# Antibody Fv variants against a Bacillaceae group-specific protein

The target is a group-specific protein from Bacillaceae, possibly a single domain of it. The site is a helix and the loop that follows it, with a mix of charged, polar and hydrophobic side chains. All structures and binding effects described here are computed, and none is measured.

Target sequence: MASEKNLPTNFNEIALERKEVPHFQYLVSRVYDQAQFKEAWNYFGFNEQIPKVHFEEKVLLFIGLYESGSCPYELENINTTIESKEMTIFLSETGGDCTADATPRSFVIELDKESSNHIKNVVIVQSGVETTVPIIDRK

Starting Fv, heavy (VH) and light (VL) chains: VH: EVQLVESGGGLVQPGGSLRLSCAASGYTLDDSILNWVRQAPGKGLEWVGWINGYYDTTTYAADFKRRFTFSLDTSKSTAYLQMNSLRAEDTAVYYCAKDPSYDSDSDDNSAVWGQGTLVTVSS VL: DIQLTQSPSSLSASVGDRVTITCSASQDTNGLFNWYQQKPGKAPKVLIYFADDLQSGVPSRFSGSGSGTDFTLTISSLQPEDFATYYCQQESAYPWTFGQGTKVEIK

The predicted pose of the binder on its target:
Amino acid sequence: MASEKNLPTNFNEIALERKEVPHFQYLVSRVYDQAQFKEAWNYFGFNEQIPKVHFEEKVLLFIGLYESGSCPYELENINTTIESKEMTIFLSETGGDCTADATPRSFVIELDKESSNHIKNVVIVQSGVETTVPIIDRK
Amino acid sequence: EVQLVESGGGLVQPGGSLRLSCAASGYTLDDSILNWVRQAPGKGLEWVGWINGYYDTTTYAADFKRRFTFSLDTSKSTAYLQMNSLRAEDTAVYYCAKDPSYDSDSDDNSAVWGQGTLVTVSS
Amino acid sequence: DIQLTQSPSSLSASVGDRVTITCSASQDTNGLFNWYQQKPGKAPKVLIYFADDLQSGVPSRFSGSGSGTDFTLTISSLQPEDFATYYCQQESAYPWTFGQGTKVEIK
Repeated sequence: MASEKNLPTNFNEIALERKEVPHFQYLVSRVYDQAQFKEAWNYFGFNEQIPKVHFEEKVLLFIGLYESGSCPYELENINTTIESKEMTIFLSETGGDCTADATPRSFVIELDKESSNHIKNVVIVQSGVETTVPIIDRK
Repeated sequence: EVQLVESGGGLVQPGGSLRLSCAASGYTLDDSILNWVRQAPGKGLEWVGWINGYYDTTTYAADFKRRFTFSLDTSKSTAYLQMNSLRAEDTAVYYCAKDPSYDSDSDDNSAVWGQGTLVTVSS
Repeated sequence: DIQLTQSPSSLSASVGDRVTITCSASQDTNGLFNWYQQKPGKAPKVLIYFADDLQSGVPSRFSGSGSGTDFTLTISSLQPEDFATYYCQQESAYPWTFGQGTKVEIK
């Protein structure tokens, strides 16, 4: 749906609050209405005009991460398993010619409300490394 | 019942400073956006900015960004607007206003405005 | 900044009249558009948000319509308590902005 080269100012505090420091750092938040979306849009540092979303059938997921500035990621695949409370997101991979910097990036994706309401975690696959990230629900 | 009560307005000289308070009851300041809006006498409404207590973020209209600062003291259920380098054109009634909320346990999720507090900037 | 221009700036009307107030935005607002009523000495009160969503407790004689850059507030049958100033507001791009207001007076 949208992306921006920005992250919440406290991203590093939240992304490192695990028992073990993850190989890749992520922040994932879910919003359920236009008011929550307005708040998250500002929080994740989106500067573009706020889109109107019809939340009757949808929820939105904000995903913050770092990427190489010369090799921006795209979200390739989103898979859910009926048996688990997890959704798997695959990041596109660029060849080994990427710069070694860490550039902020946030994505917003739409999810079907009914089919996603049981999801509690997102598994993000980056370079074959799986990272399980809890979804922060805005209540 | 959600209520907002502004205070701290008064007469101040150009170049001076003033801190406004917005006392909140009936909800938690960490739960929603609180706007500041002003209205010069006999004029229309002007959005000053907002503070989000949940994400701890602020947004200001450009004219106020360097002179005005929002803050919250959640232990006192009070929001603050610190105004510096005041000018005659800052003379206005200042309102704090809570955005609508959805799916709250409260019986009224509508936007709520305080009664306003008058700031007069004059020699 | 998105500038909002209301028309008319003021109007005189009688009880029972149909009143229409328009608001034109300098760019598309994505329908993130609100209407407020303000009576003298009082704080503003939200009537409509998201262009056409009537706020709880607001009489059904108030309605909103429009899309893109052009929005309308309609009062189908004006009542004595509706004499006030009305403002439009956009919430799609920072800073939030209001129209200059439309004063509705007794004819």

Numbering runs sequentially along each chain and follows no antibody scheme. Binder residues are marked heavy or light, and unmarked residues belong to the target.

In the starting model, heavy CDR-H2 lies against the helix at E39, A40, N42 and Y43. Heavy D99 and light E91 form salt bridges with K38, while light N30 and light S92 hydrogen-bond to the loop backbone at I50. Each variant is compared with its parent, the best design up to that point.

1. If we introduce Y to L at heavy position 55, the prediction is much looser binding. In the parent, this CDR-H2 tyrosine rests against E39, A40 and Y43, whereas the leucine variant has no reliable placement on the target. A flat ring may cover this part of the helix in a way leucine cannot. The starting design remains the parent.

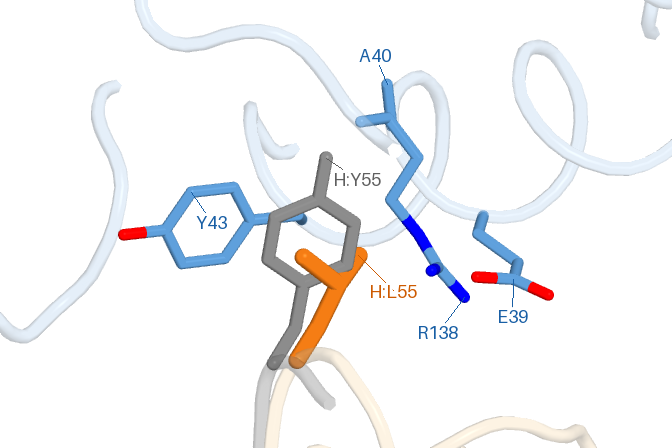
Y to L at heavy 55 beside target E39, A40, Y43 and R138, with the old side chain gray, the new one orange and target residues blue. In every panel, a dashed line is a polar contact in that particular model; the text goes by what most predictions agree on, which may be fewer bonds.

2. Three light edits, G to N at position 31, L to F at 32 and S to N at 92, are together predicted to disfavor binding strongly. Light L32 normally packs against Q34, I50 and K52, light G31 grazes K52, and light S92 hydrogen-bonds to Q49 and the I50 backbone. The variant finds no convincing pose and is dropped. All three side chains grow, so crowding is plausible, but no single edit can be blamed.

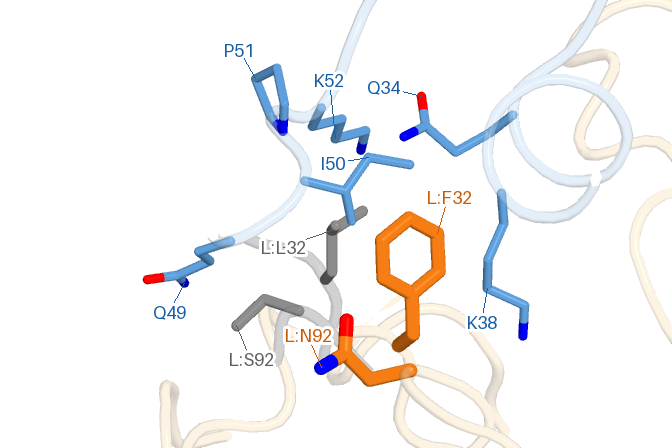
L to F at light 32 and S to N at light 92, near target Q34, Q49, I50 and K52.

3. The form with D to F at heavy position 31, N to K at heavy 52 and Y to Q at light 94 is expected to grip the target far less tightly. In the parent, the heavy D31 backbone bonds to R138, heavy N52 bonds to E39, and light Y94 only brushes K38 and N42. Lysine might seem a natural partner for E39, yet the combination yields no dependable complex. The parent stays.

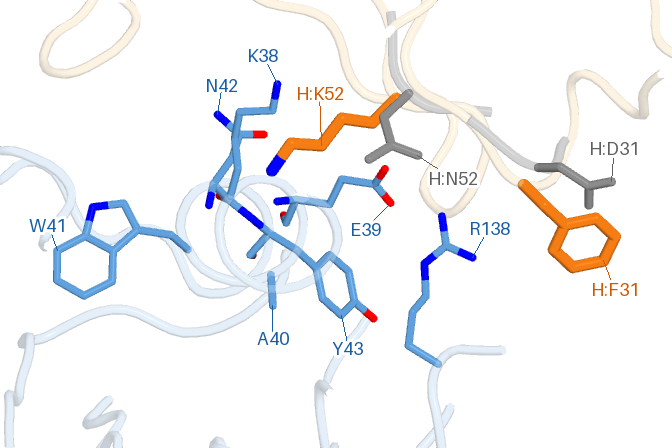
N to K at heavy 52 and D to F at heavy 31, near target E39, N42 and R138.

4. With three heavy edits, N to D at position 52, T to G at 59 and D to Y at 99, affinity is estimated to be far lower than the parent's. Each could carry a cost: heavy D52 brings a negative charge toward E39, heavy G59 lacks the hydroxyl that bonds to N42, and heavy Y99 cannot form the salt bridge with K38. No trustworthy pose remains to separate these explanations, and the edits are discarded.

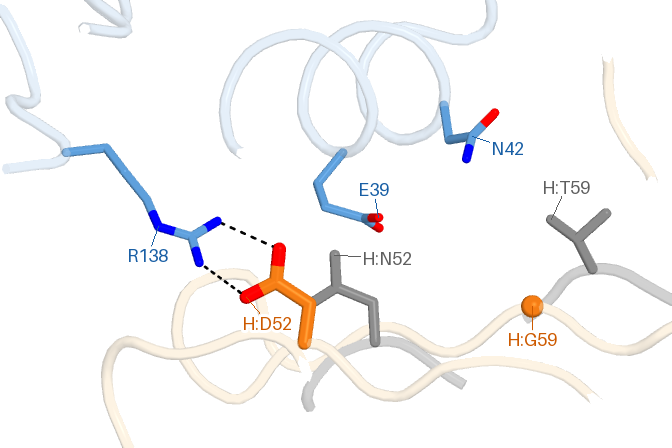
N to D at heavy 52 and T to G at heavy 59, near target E39, N42 and R138.

5. If we introduce Y to H at heavy positions 54 and 55, with S to G at light 92, modelled binding becomes much looser. The two tyrosines cover R138 and the patch formed by E39, A40 and Y43. Histidine is smaller and more polar, so it may cover them less well, and glycine has no side chain to bond with Q49. The model cannot place this variant with confidence, and the parent is retained.

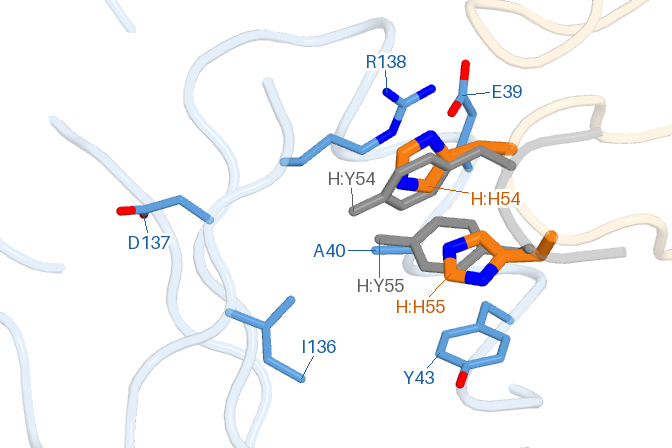
Y to H at heavy 54 and 55, near target E39, A40, Y43 and R138.

6. T to V at light position 29, in CDR-L1, has a neutral predicted influence on binding. Both residues make only glancing contact with Q49. Valine has nearly the shape of threonine, and the lost hydroxyl appears to do little at this edge of the interface. The parent keeps its threonine.

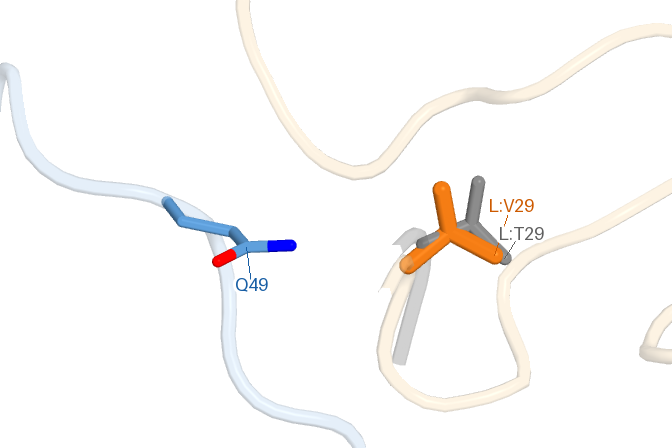
T to V at light 29, beside target Q49.

7. The form with N to A at heavy position 52 is predicted to grip the target about as tightly as the parent. Asparagine packs against E39 and hydrogen-bonds to it, while alanine scarcely reaches it. That bond therefore seems dispensable, and its loss alone is unlikely to explain variants 3 and 4. The edit is not carried forward.

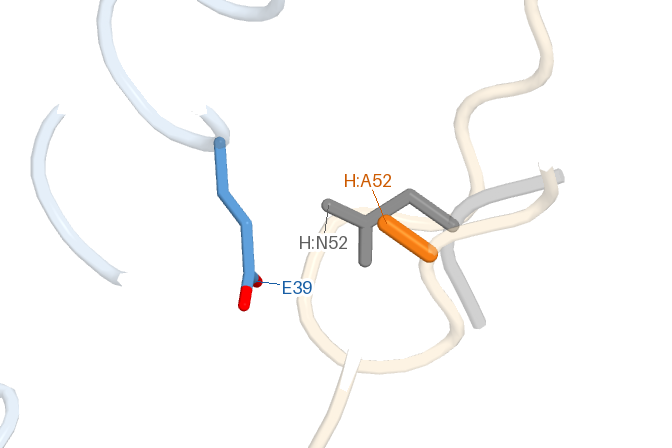
N to A at heavy 52, beside target E39.

8. For W to I at heavy position 50, F to Y at light 50 and S to N at light 92, the estimated affinity is far below the parent's. Heavy W50 lays a broad ring against N42, which isoleucine probably cannot match, and light F50 packs against Q34. Light S92 again gives way to a larger residue beside Q49 and I50. With no credible pose, the responsible edit is unknown, and none is kept.

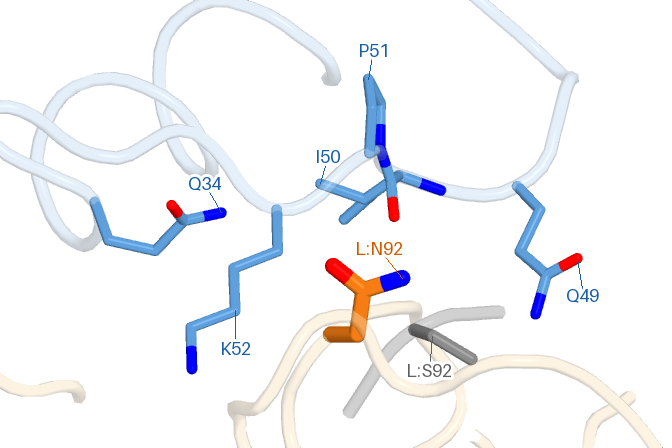
S to N at light 92, near target Q49, I50 and P51.

9. If we introduce Y to F at heavy position 102, computed binding holds steady. This CDR-H3 ring packs against D33 and A35 with or without its hydroxyl, so the ring itself appears to supply the contact in this pose. The parent is unchanged.

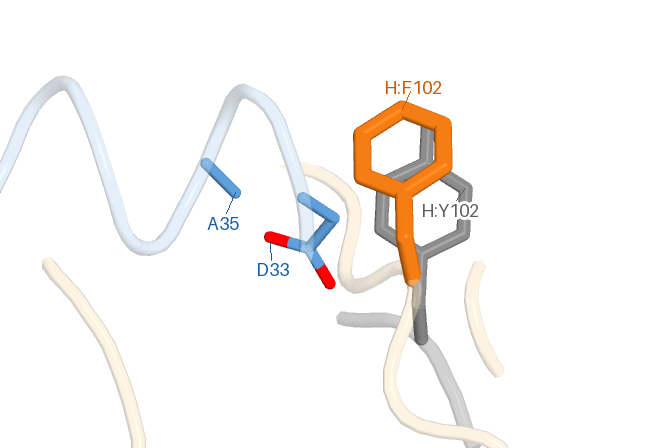
Y to F at heavy 102, beside target D33 and A35.

10. The light edits N to E at position 30, A to P at 93 and Y to F at 94 are expected to disfavor binding heavily. Light N30 hydrogen-bonds to the I50 backbone, while light A93 and light Y94 make only marginal contacts. Glutamate lacks the amide hydrogen-bond donor of asparagine, and proline could distort CDR-L3. Either might explain why no clear pose emerges. The edits are set aside.

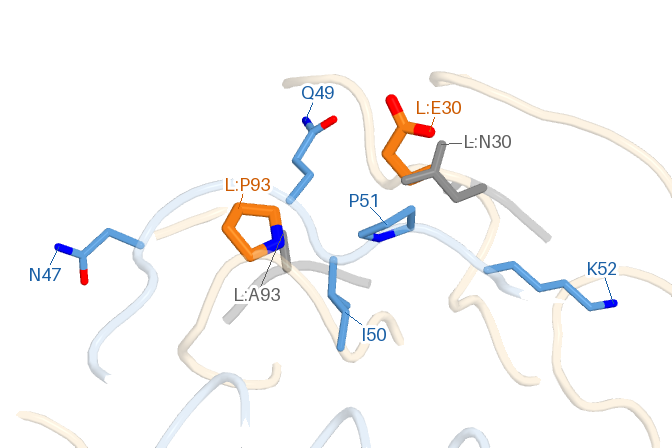
N to E at light 30 and A to P at light 93, near target N47, Q49 and I50.

11. The form with Y to I at heavy position 55, T to Y at heavy 57 and Y to R at light 94 is predicted to grip the target more tightly. The pose shifts, and heavy I55 packs against N6 and G45, away from the tyrosine's patch on the helix. Heavy Y57 has no steady contact, whereas the threonine bonded to N42 and touched Y43. Light R94 replaces a marginal contact with hydrogen bonds to N47 and to the backbone of F46 and N47, a fitting role for a long side chain rich in donors.

Elsewhere, heavy I33 moves from E39 to N42, and heavy N52 trades its bond to E39 for one to the N42 backbone. Heavy D31 loses its bond to R138, and heavy Y54 gains a backbone pairing with T9. The gain cannot be assigned to one edit, and all three pass into the new parent.

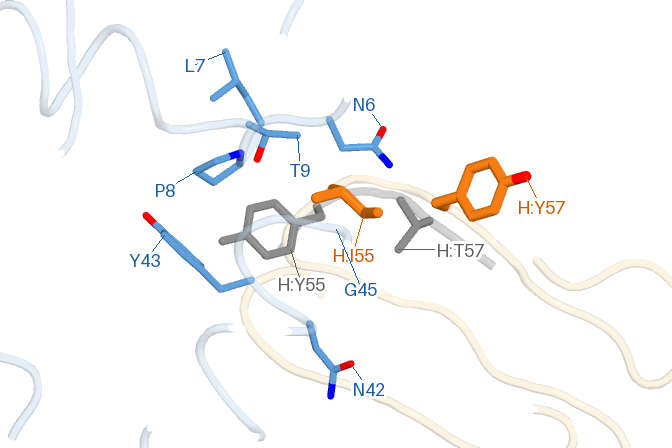
Y to I at heavy 55 and T to Y at heavy 57, near target N6, T9, N42, Y43 and G45.

12. With I to L at heavy position 55, Q to E at light 27 and E to L at light 91, affinity is estimated to fall far below the new parent's. Light E91 packs against K38 and pairs with its charge, a pairing leucine cannot make. Heavy I55 sits against N6 and G45, and light Q27 merely skims Q49. The variant has no reliable pose to show which change matters, so the parent stands.

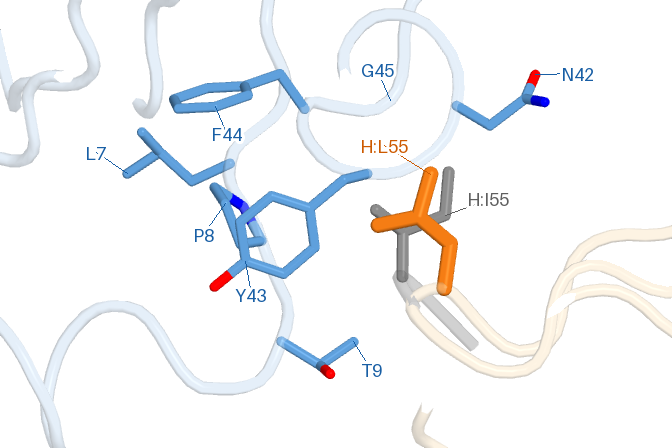
I to L at heavy 55, near target L7, P8, Y43 and G45.

13. If we introduce I to L at heavy position 55 alone, predicted binding is much looser. The packing against N6 and G45 gives way to an uncertain placement, so this edit could by itself account for variant 12. The two residues are isomers, which points to shape: isoleucine branches next to the backbone and leucine one carbon further out. Leucine fares poorly here in both parents, though the contacts do not show exactly why. Isoleucine stays.

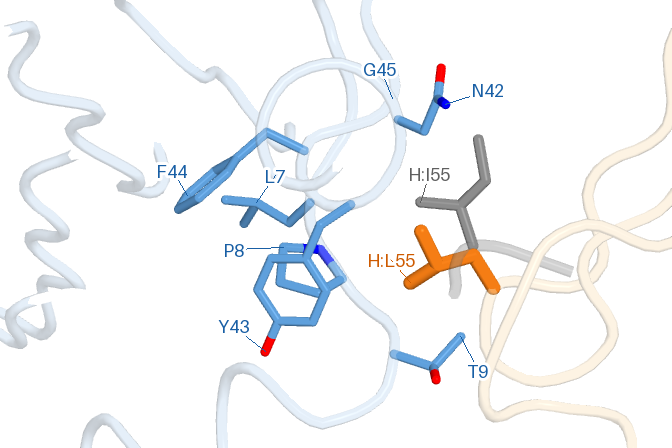
I to L at heavy 55 as a single edit, near target L7, P8, Y43 and G45.

14. Y to K at heavy position 57 is predicted to favor binding. The tyrosine has no steady partner, whereas lysine hydrogen-bonds to N6. Its flexible chain and terminal amine probably let it reach a polar group that the rigid ring misses. This variant becomes the parent.

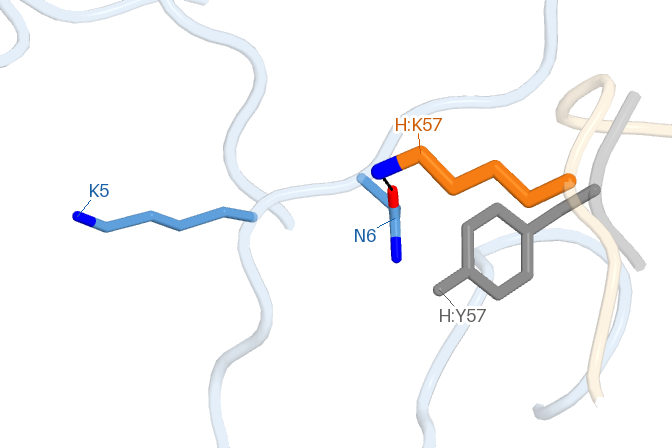
Y to K at heavy 57, near target K5 and N6.

15. The form with Y to F at heavy position 54 is expected to grip the target just as tightly as the parent. Phenylalanine keeps the backbone hydrogen bonds to T9 and the packing against Y43, and also touches N42. The hydroxyl takes no part in those bonds, which likely explains the tolerance. The parent keeps its tyrosine.

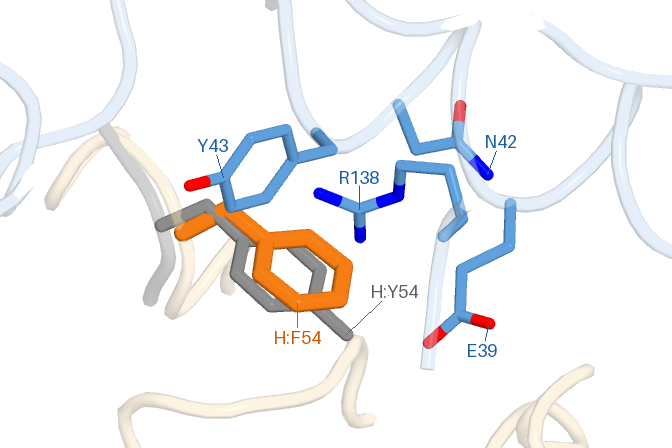
Y to F at heavy 54, near target E39, N42 and Y43.

The best design overall is variant 14. It differs from the start by Y to I at heavy 55, T to K at heavy 57 and Y to R at light 94. Its modelled interface is confident, and its predicted binding is far better than that of the start.

Final Fv: VH: EVQLVESGGGLVQPGGSLRLSCAASGYTLDDSILNWVRQAPGKGLEWVGWINGYIDKTTYAADFKRRFTFSLDTSKSTAYLQMNSLRAEDTAVYYCAKDPSYDSDSDDNSAVWGQGTLVTVSS VL: DIQLTQSPSSLSASVGDRVTITCSASQDTNGLFNWYQQKPGKAPKVLIYFADDLQSGVPSRFSGSGSGTDFTLTISSLQPEDFATYYCQQESARPWTFGQGTKVEIK

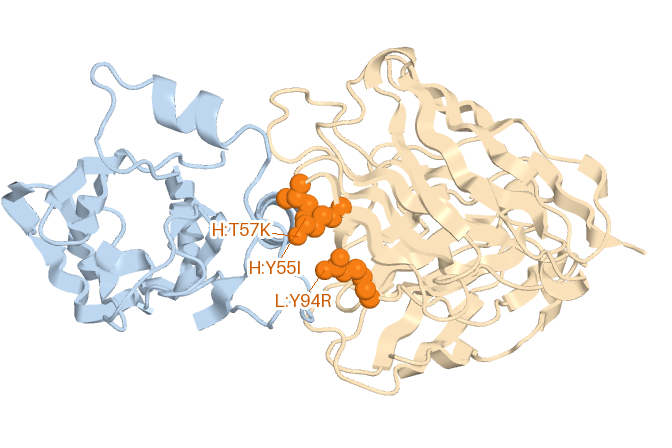
The whole final complex, with the target pale blue, the binder pale orange and side chains that differ from the start as orange spheres.

The predictions favor a binder that holds the helix and the loops on either side of it. In CDR-H2, they favor isoleucine at heavy 55 against N6 and G45, and lysine at heavy 57 reaching N6. Heavy 54 takes either tyrosine or phenylalanine, with its ring on Y43 and its backbone paired with T9. Heavy I33, W50 and N52 surround N42. Heavy Y102 now packs against E39, A40, Y43 and R138 and bonds to S29, so its earlier tolerance of phenylalanine may not carry over.

On the light chain, the favored model has an acid at 91 for K38, a hydrophobic residue at 32 against I50, and small polar residues at 30 and 92 along the Q49 and I50 loop. Arginine at light 94 supplies hydrogen bonds to F46 and N47. These light positions were changed only in combinations, so their individual weight is uncertain.

The clearest thing to avoid is leucine at heavy 55. The predictions also suggest caution in replacing light S92 or the acids facing K38, since every variant that does so fares much worse, though always alongside other edits.